User: The target is a C-type lectin domain-containing protein from Strongyloidea, and the binder is an 82-residue minibinder.

Target: MFAADSMDEWNEVMSFTPLYFWAWTGIVQEEATDAPYVKGGQLDASKVNWLVKTSSSLANGWSVASKCAAYYNMDLIASNYVYFYPCSYQYYSICEKDLGRR

Starting design: QNLRVYLYDDGDLETPRRNIDPDKPFLALLVDDEGPALLRFSPIEDGYRLIMIRPAPAGEAPEIDPEIERRAYEIIDAVRAQ

Backbone model:
Amino acid sequence: MFAADSMDEWNEVMSFTPLYFWAWTGIVQEEATDAPYVKGGQLDASKVNWLVKTSSSLANGWSVASKCAAYYNMDLIASNYVYFYPCSYQYYSICEKDLGRR
Amino acid sequence: QNLRVYLYDDGDLETPRRNIDPDKPFLALLVDDEGPALLRFSPIEDGYRLIMIRPAPAGEAPEIDPEIERRAYEIIDAVRAQ
């Protein structure tokens, strides 16, 4: 499972996602009183381009039924955004693995 | 099962290519009965970093399984042999 450790890594990987489609980011929030975080990564989730700039997870779609955040790629940095959706949605998922020489 | 593989230059999913520079990032679109998987191959010091994108529920995204890994190595071999 992809999990960004920096904004540089985030920007590189998110630029690869299909235009006009959602892609899972690895950002989750488990409870209403928690802060969103990148599960398995070190990137500060407050730094990503949330749809609603107040940074409130509730304003960005979080609910007990929508605990996972996805990125929408419109190929315009000001329009690309992150928002919470039901984790069961089958958006594009990102996996990474290093393949050694053989 | 029929697997179709299409190769592309990095950043260009419109025109499939027959000749891929193995020393630069490139893309492969794998299409089978389970639907499409988009792979990005990025050269690293001792091989390739593979990024796979395909539809899945959040947090349940499969790891790159042995079959996908095997096919990725087949693609690398083909690109290097051209």
């Amino acid at each position: 499972m992809f999990a960004a450790d920096s904004m540089d890594e985030w920007n590189e990987v998110m630029s690869f996602t299909p235009l006009y489609f959602w892609a899972w980011t690895g950002i989750v929030q488990e409870e209403a009183t928690d802060a969103p975080y990148v599960k398995g990564g070190q990137l500060d989730a407050s730094k990503v381009n949330w749809l609603v700039k107040t940074s409130s997870s509730l304003a960005n779609g979080w609910s007990v039924a929508s605990k996972c955040a996805a990125y929408y790629n419109m190929d315009l940095i000001a329009s690309n955004y992150v928002y919470f959706y039901p984790c069961s949605y089958q958006y594009y998922s990102i996996c990474e693995k290093d393949l050694g020489r053989r | 099962q029929n697997l179709r593989v299409y190769l592309y230059d990095d950043g260009d999913l419109e025109t499939p290519r027959r000749n891929i520079d193995p020393d630069k990032p490139f893309l492969a679109l794998l299409v089978d009965d389970e639907g499409p998987a988009l792979l990005r191959f990025s050269p690293i010091e001792d091989g390739y970093r593979l990024i796979m994108i395909r539809p899945a529920p959040a947090g349940e995204a499969p790891e790159i399984d042995p079959e996908i890994e095997r096919r990725a190595y087949e693609i690398i071999d083909a690109v290097r042999a051209q």

How does the binder sit?

Reply: Its fourth strand, residues 48 to 56, pairs backbone to backbone with the target strand running from Tyr91 to Leu99. The binder's sheet also covers target Phe16, the following loop reaches target Trp24 and Cys87, and its helix meets the target's tail, Lys97 to Arg102. All structures and outcomes here are computed, not measured. Each mutant is compared with the baseline, the best design so far.

User: What is the expected binding outcome of Gly47→Ser + Met52→Ser + Ile64→Lys? Gly47 grazes the target's tail, Met52 pairs with and packs against target Cys95, and Ile64 touches target Cys95 and Lys97.

Reply: Probably greatly diminished binding, with no reliable pose. Polar replacements may strip the nonpolar cover from target Cys95, though the three swaps can't be separated.

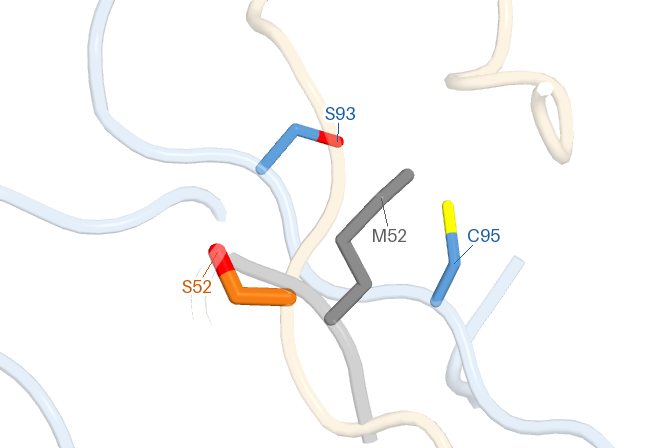
Met52→Ser overlaid on the baseline pose near target Ser93 and Cys95, with old side chains gray, new ones orange and target residues blue. Here and below, any dashes link polar atoms that lie close in one sampled model; the discussion ignores those that don't recur across predictions.

User: Which direction does binding move with Val31→Ile + Ile53→Met + Pro55→Leu? Val31 has no steady contact, Ile53 touches target Phe16, Tyr92 and Ile94, and Pro55 touches target Tyr92.

Reply: Sharply upward in the prediction, making this the baseline. Met53 adds target Thr17, Leu55 adds target Gln90 and Tyr91, and Ile31 stays off the interface. Longer nonpolar side chains plausibly fill this largely hydrophobic surface better.

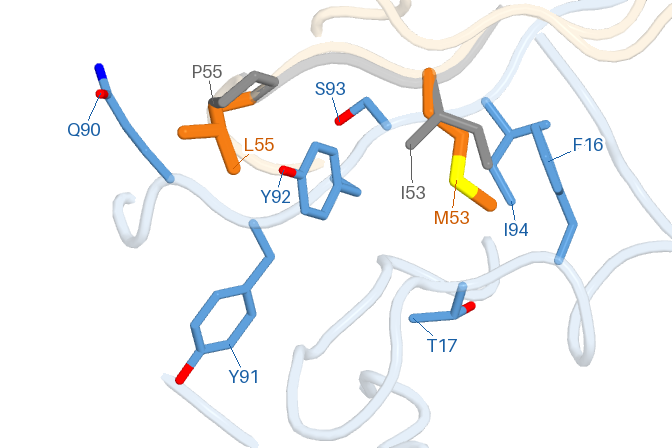
Ile53→Met + Pro55→Leu near target Phe16, Thr17, Gln90, Tyr91, Tyr92 and Ile94.

User: What happens to binding when the binder carries Tyr8→Phe + Gly59→Glu + Pro62→Ala? Tyr8 makes no steady contact, while in the loop Gly59 brushes target Met1 and Pro62 rests on target Ser93.

Reply: Binding probably improves, and all three carry forward. Phe8 still has no partner, Glu59 packs against target Cys87, and Ala62 adds a backbone hydrogen bond to target Ser93. Replacing proline frees a backbone NH, which may help anchor the loop.

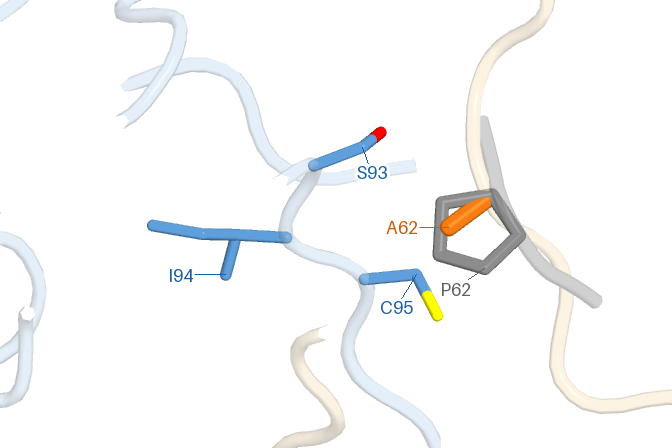
Pro62→Ala beside target Ser93, Ile94 and Cys95.

User: How would you describe the impact of Met53→Ile + Tyr73→Leu? Met53 touches target Phe16, Thr17, Tyr92 and Ile94. Tyr73, on the helix, lies against target Leu99 and Arg102 and hydrogen-bonds to the target's Gly100 backbone.

Reply: Strongly negative, most likely, so the baseline stays. Ile53 loses target Thr17 and Ile94, and Leu73 keeps only target Leu99. Shorter reach at both sites may be responsible.

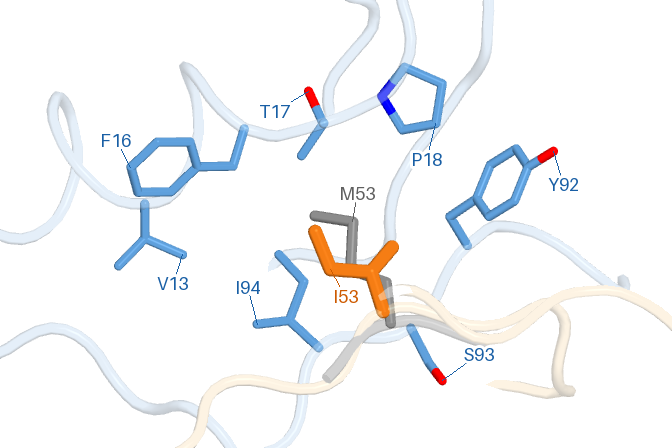
Met53→Ile near target Phe16, Thr17, Tyr92 and Ile94.

User: Is binding preserved with Leu55→Ala + Arg70→His + Tyr73→Phe? Leu55 covers target Gln90 to Tyr92, Arg70 has no steady partner, and Tyr73 holds the target's tail.

Reply: No, predicted binding is reduced. Ala55 leaves both target tyrosines, while Phe73 keeps its packing but lacks the hydroxyl that bonds to target Gly100. Either loss could matter; His70 makes no steady contact.

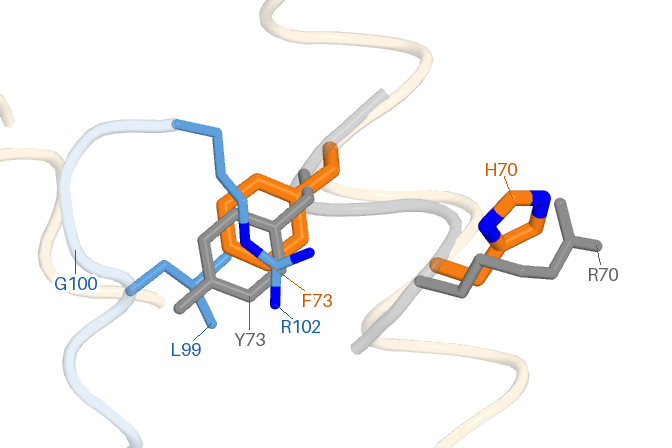
Tyr73→Phe + Arg70→His, with target Leu99, Gly100 and Arg102.

User: Is complex formation favoured by Asp46→Leu + Ala56→Trp + Glu69→Arg? Asp46 pairs with target Arg101 through the backbone, Ala56's backbone bonds to target Trp24 and Tyr91, and Glu69 forms a salt bridge with target Lys97.

Reply: Heavily disfavoured in the prediction, and no dependable pose emerges. Tryptophan may crowd the strand's end, and the other swaps remove negative charge beside a positive tail.

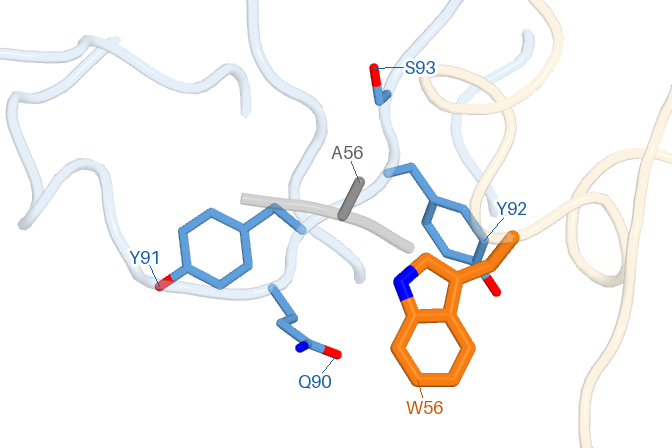
Ala56→Trp overlaid on the baseline pose near target Gln90 to Ser93.

User: What outcome is expected from Glu59→Asn + Ile64→Asn + Tyr73→Lys? Glu59 touches target Cys87, Ile64 spans target Cys95 to Lys97, and Tyr73 lies on the target's tail.

Reply: Probably diminished binding. Asn59 loses its contact, Asn64 only grazes target Lys97, and Lys73 retains just target Leu99. The cost likely reflects thinner packing at all three sites.

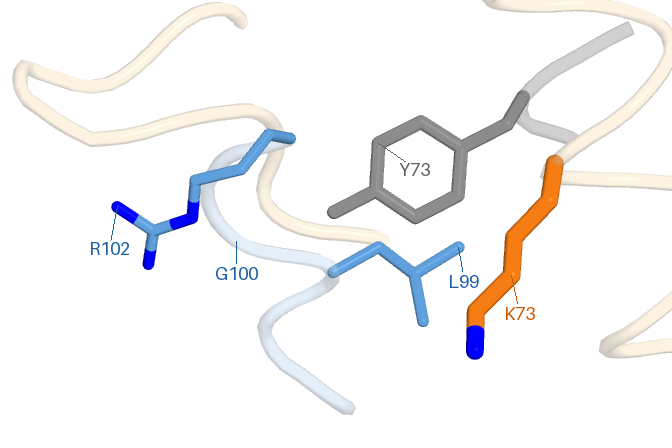
Tyr73→Lys near target Leu99, Gly100 and Arg102.

User: Which way does binding move with Met53→Gln + Glu69→Tyr + Arg70→Tyr? Met53 sits between target Phe16 and Ile94, Glu69 meets target Lys97 and Leu99, and Arg70 has no steady contact.

Reply: Steeply downward, as modelled. Gln53 bonds to the target's Phe16 backbone but loses target Thr17. Tyr69 packs without the salt bridge, and Tyr70 finds no partner. One new hydrogen bond may not repay a lost charge pair and a polar group in oily surroundings.

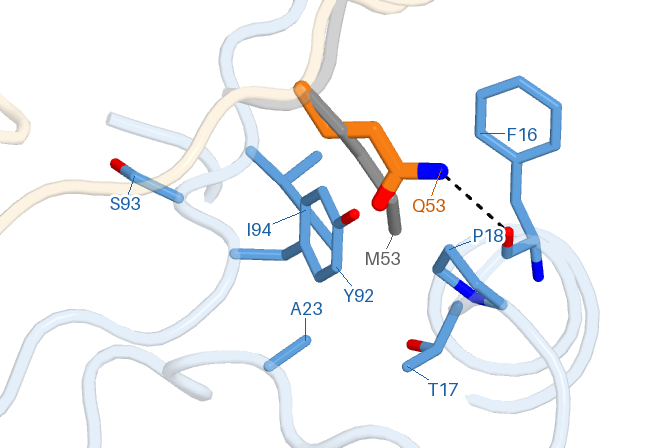
Met53→Gln near target Phe16, Thr17, Tyr92 and Ile94.

User: What happens with Asp46→Ile + Pro57→Asp? Asp46 pairs with target Arg101, and Pro57 packs against target Ser88 and Gln90.

Reply: Binding probably deteriorates severely, leaving no trustworthy pose. The swaps flank the pairing strand and might unsettle both ends. Both mutants with a hydrophobic residue at 46 fare badly, but neither isolates it.

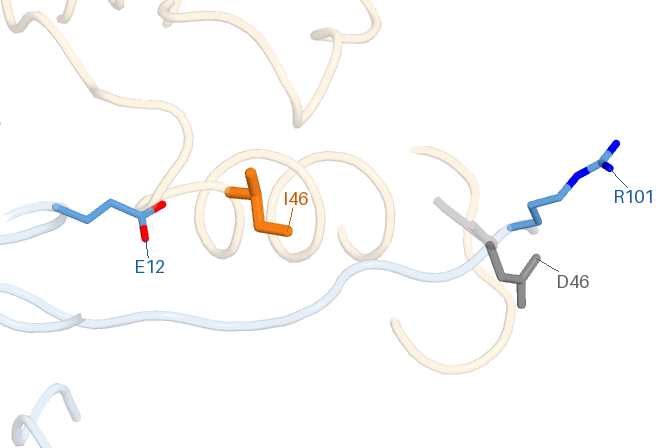
Asp46→Ile overlaid on the baseline pose, with target Glu12 and Arg101.

User: What is the impact of Ala58→Pro + Glu59→Ser? Ala58 nestles against target Trp24, Cys68 and Cys87, with a backbone bond to the last. Glu59 also touches target Cys87.

Reply: Negative, most likely. Pro58 has no NH to donate and loses target Cys87, Ser59 makes no steady contact, and binder Ala62 leaves target Ser93. The loop appears to lose its anchoring.

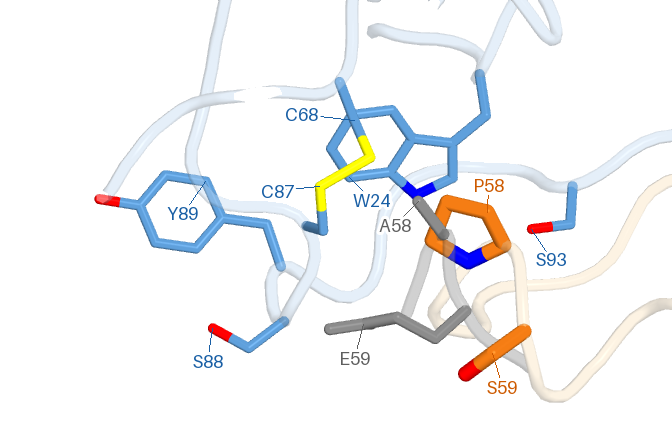
Ala58→Pro + Glu59→Ser near target Trp24, Cys68 and Cys87.

User: Is binding preserved with Ile44→Leu + Tyr73→Phe? Ile44, in a loop, touches target Asp98, and Tyr73 contacts target Leu99, Gly100 and Arg102.

Reply: Yes, essentially preserved in the prediction, and the baseline stays. Both keep their packing, although the hydrogen bonds to target Gly100 and Arg101 go. The hydroxyl at 73 looks dispensable, which points to Ala55 or His70 in the earlier Phe73 mutant.

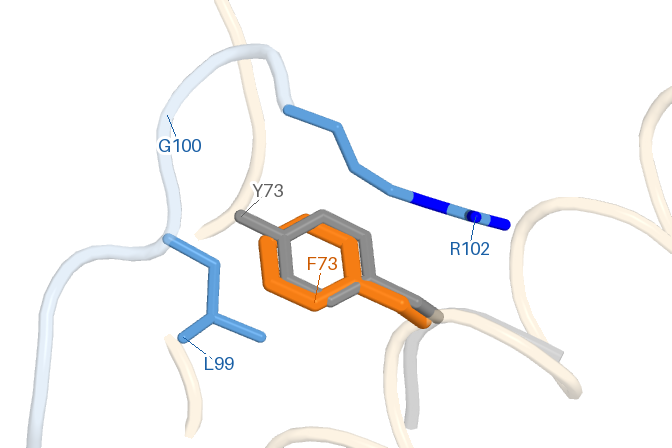
Tyr73→Phe beside target Leu99, Gly100 and Arg102.

User: Is complex formation favoured by Leu50→Gln + Ile64→Ala? Leu50 pairs with target Lys97 and packs against target Leu99, and Ile64 covers target Cys95 to Lys97.

Reply: Disfavoured, by prediction. Gln50 keeps both contacts, but Ala64 hardly reaches the target, and binder Met52 stops packing against target Cys95. The nonpolar layer over the target strand probably thins.

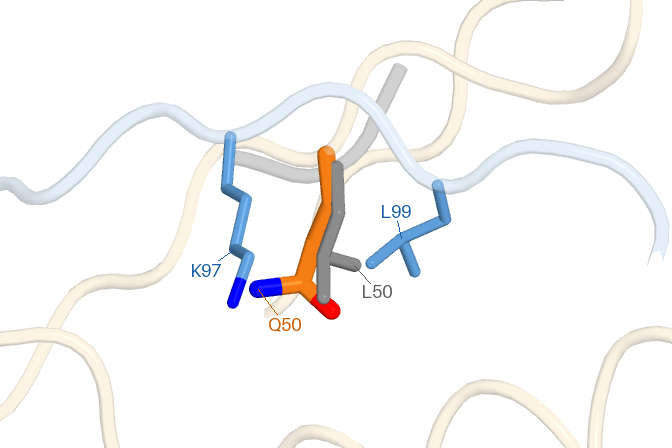
Leu50→Gln beside target Lys97 and Leu99.

User: What is the expected outcome of Ala62→His + Glu69→Asp? Ala62 bonds to and packs against target Ser93, and Glu69 meets target Lys97 and Leu99.

Reply: Probably weaker binding. His62 trades target Ser93 for a backbone bond to target Met1, while Asp69 keeps the salt bridge but loses target Leu99. Histidine may be too large and aspartate too short.

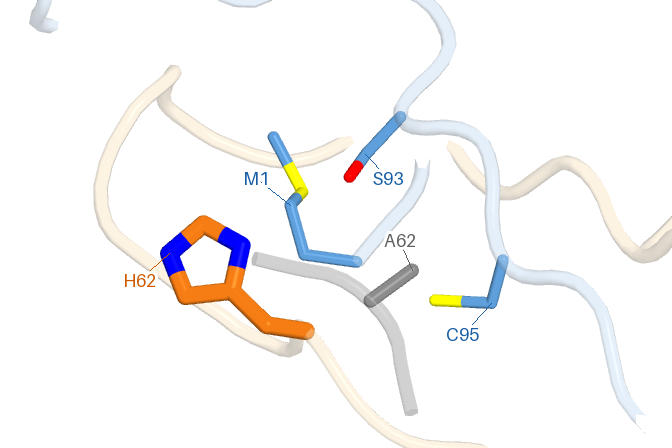
Ala62→His near target Met1, Ser93 and Cys95.

User: Which direction does binding move with Tyr48→Ala + Ala58→Phe + Ile64→Lys? Tyr48 pairs with target Leu99, Ala58 sits by target Trp24, Cys68 and Cys87, and Ile64 covers target Cys95 to Lys97.

Reply: Far downward, as computed. Ala48 keeps its pairing and Phe58 adds target Met1, Gly26 and Val28, but Lys64 loses steady contact. Lysine may be repelled by target Lys97, or the new ring may strain the fit despite touching more.

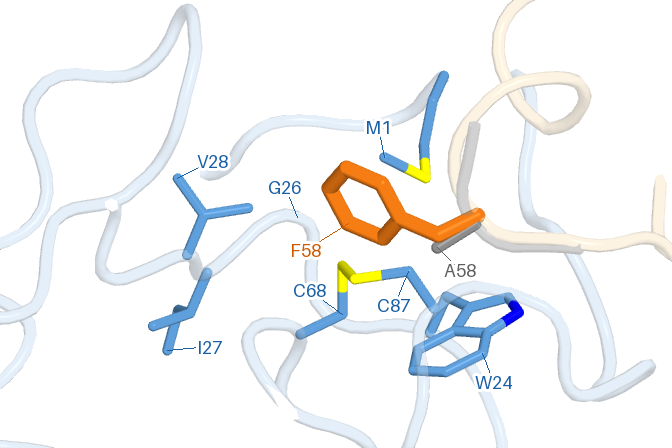
Ala58→Phe near target Met1, Trp24, Gly26, Val28, Cys68 and Cys87.

User: What happens with Leu38→Gln + Arg40→Met + Tyr73→Thr? Leu38 and Arg40, on the third strand, touch target Phe16, and Arg40 forms a salt bridge with target Glu12. Tyr73 holds the target's tail.

Reply: Binding probably deteriorates. Gln38 bonds to the target's Phe16 backbone instead of packing, Met40 loses the salt bridge, and Thr73 has no steady contact. Those losses likely outweigh the new bond.

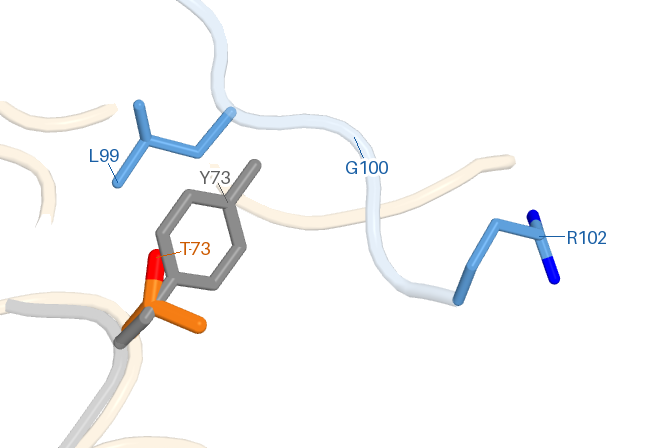
Tyr73→Thr near target Leu99, Gly100 and Arg102.

User: How would you describe the impact of Ala61→Pro + Glu63→Tyr? Both are in the loop, Ala61 against target Met1 and Glu63 just brushing target Cys95.

Reply: Positive, most likely, and this becomes the baseline. Both keep the same partners, while binder Glu59 gains target Ser88 and some packing on target Gln90 and Tyr92 goes. The contacts don't explain the gain; proline may stiffen the loop.

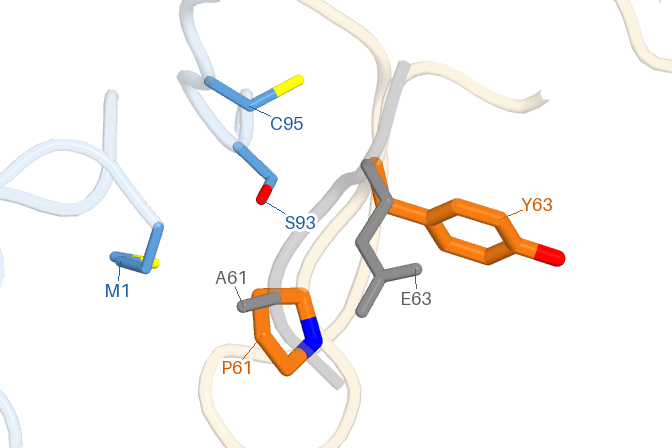
Ala61→Pro + Glu63→Tyr near target Met1, Ser93 and Cys95.

User: Is binding preserved with Asp46→Asn + Arg54→Ser + Ala56→Ile? Asp46 now has both a backbone bond and a salt bridge to target Arg101. Arg54's backbone bonds to target Ser93, and Ala56's to target Trp24 and Tyr91.

Reply: No, it is predicted to fall. Those backbone bonds survive and Ile56 adds packing on target Ser93, but the salt bridges to target Arg101 and Glu12 disappear. Lost charge pairing is a plausible cause.

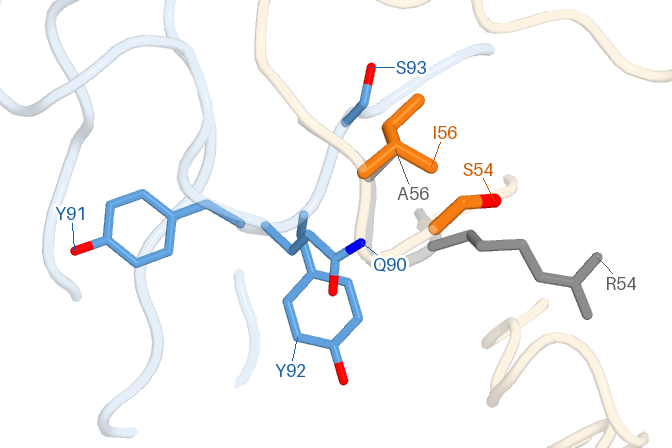
Ala56→Ile + Arg54→Ser near target Gln90 to Ser93.

User: Is complex formation favoured by Leu38→Ser + Leu55→Ile? Leu38 now only skims target Phe16, and Leu55 rests on target Tyr91 and Tyr92.

Reply: Disfavoured, as modelled. Ser38 still skims, Ile55 adds target Gln90, and binder Arg40 loses its salt bridge while binder Arg49 gains one. These contacts give no clear reason; serine might weaken the binder's own sheet packing.

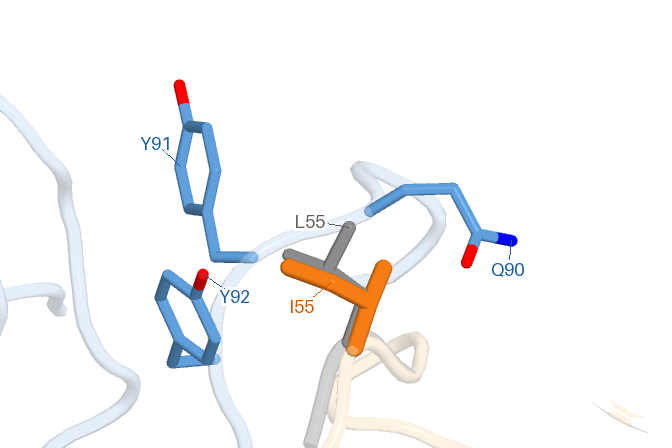
Leu55→Ile beside target Gln90, Tyr91 and Tyr92.

User: What outcome is expected from Glu59→Pro + Pro61→Ser + Ala62→Val? Glu59 has a backbone bond to target Cys87 and also touches target Ser88, Pro61 touches target Met1, and Ala62 bonds to target Ser93.

Reply: Probably diminished binding. Pro59 and Val62 keep some packing but lose their backbone bonds, and Ser61 leaves target Met1. The loop likely sits more loosely.

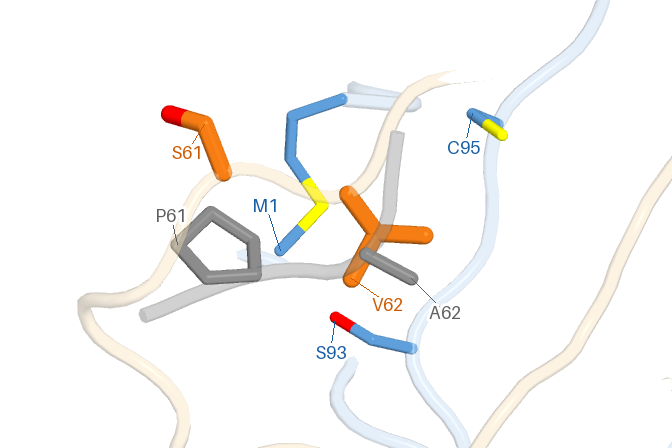
Ala62→Val + Pro61→Ser near target Met1, Ser93 and Cys95.

User: Which design comes out best?

Reply: The one carrying Tyr8→Phe + Val31→Ile + Ile53→Met + Pro55→Leu + Gly59→Glu + Ala61→Pro + Pro62→Ala + Glu63→Tyr. It is predicted to bind far better than the start, with a confidently modelled interface.

Final design: QNLRVYLFDDGDLETPRRNIDPDKPFLALLIDDEGPALLRFSPIEDGYRLIMMRLAPAEEPAYIDPEIERRAYEIIDAVRAQ

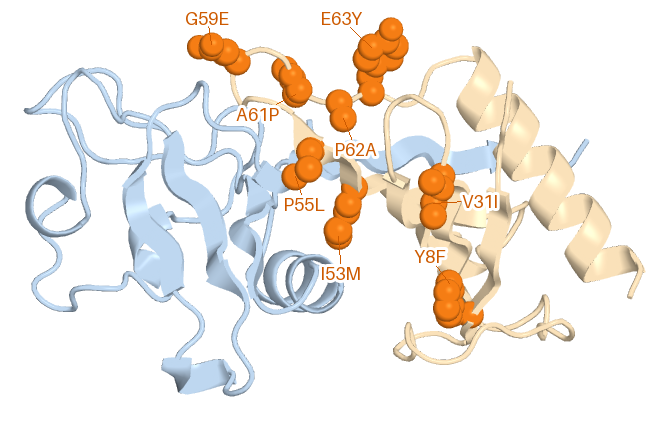
The whole final complex, target pale blue and binder pale orange, with side chains that differ from the start as orange spheres.

User: What does this target want from a binder?

Reply: The predictions favour a strand paired along target Tyr91 to Leu99 and lined with nonpolar side chains: Met53 by target Phe16 and Ile94, Leu55 on the target tyrosines, and Leu50 and Met52, backed by Ile64, over target Cys95 to Leu99. In the binder's loop they favour alanine at 58 and 62, Glu59 with its backbone free to bond, and Pro61 together with Tyr63. The target's positive tail suits an aromatic ring at binder position 73 and acids at 46 and 69, while binder Arg40 complements target Glu12.

They disfavour mutants with small or polar residues at the binder's nonpolar sites, bulk at 56, 58 or 62, proline at 58 or 59, or lost charge pairs. Every swap comes with others, so each single-position preference remains an inference.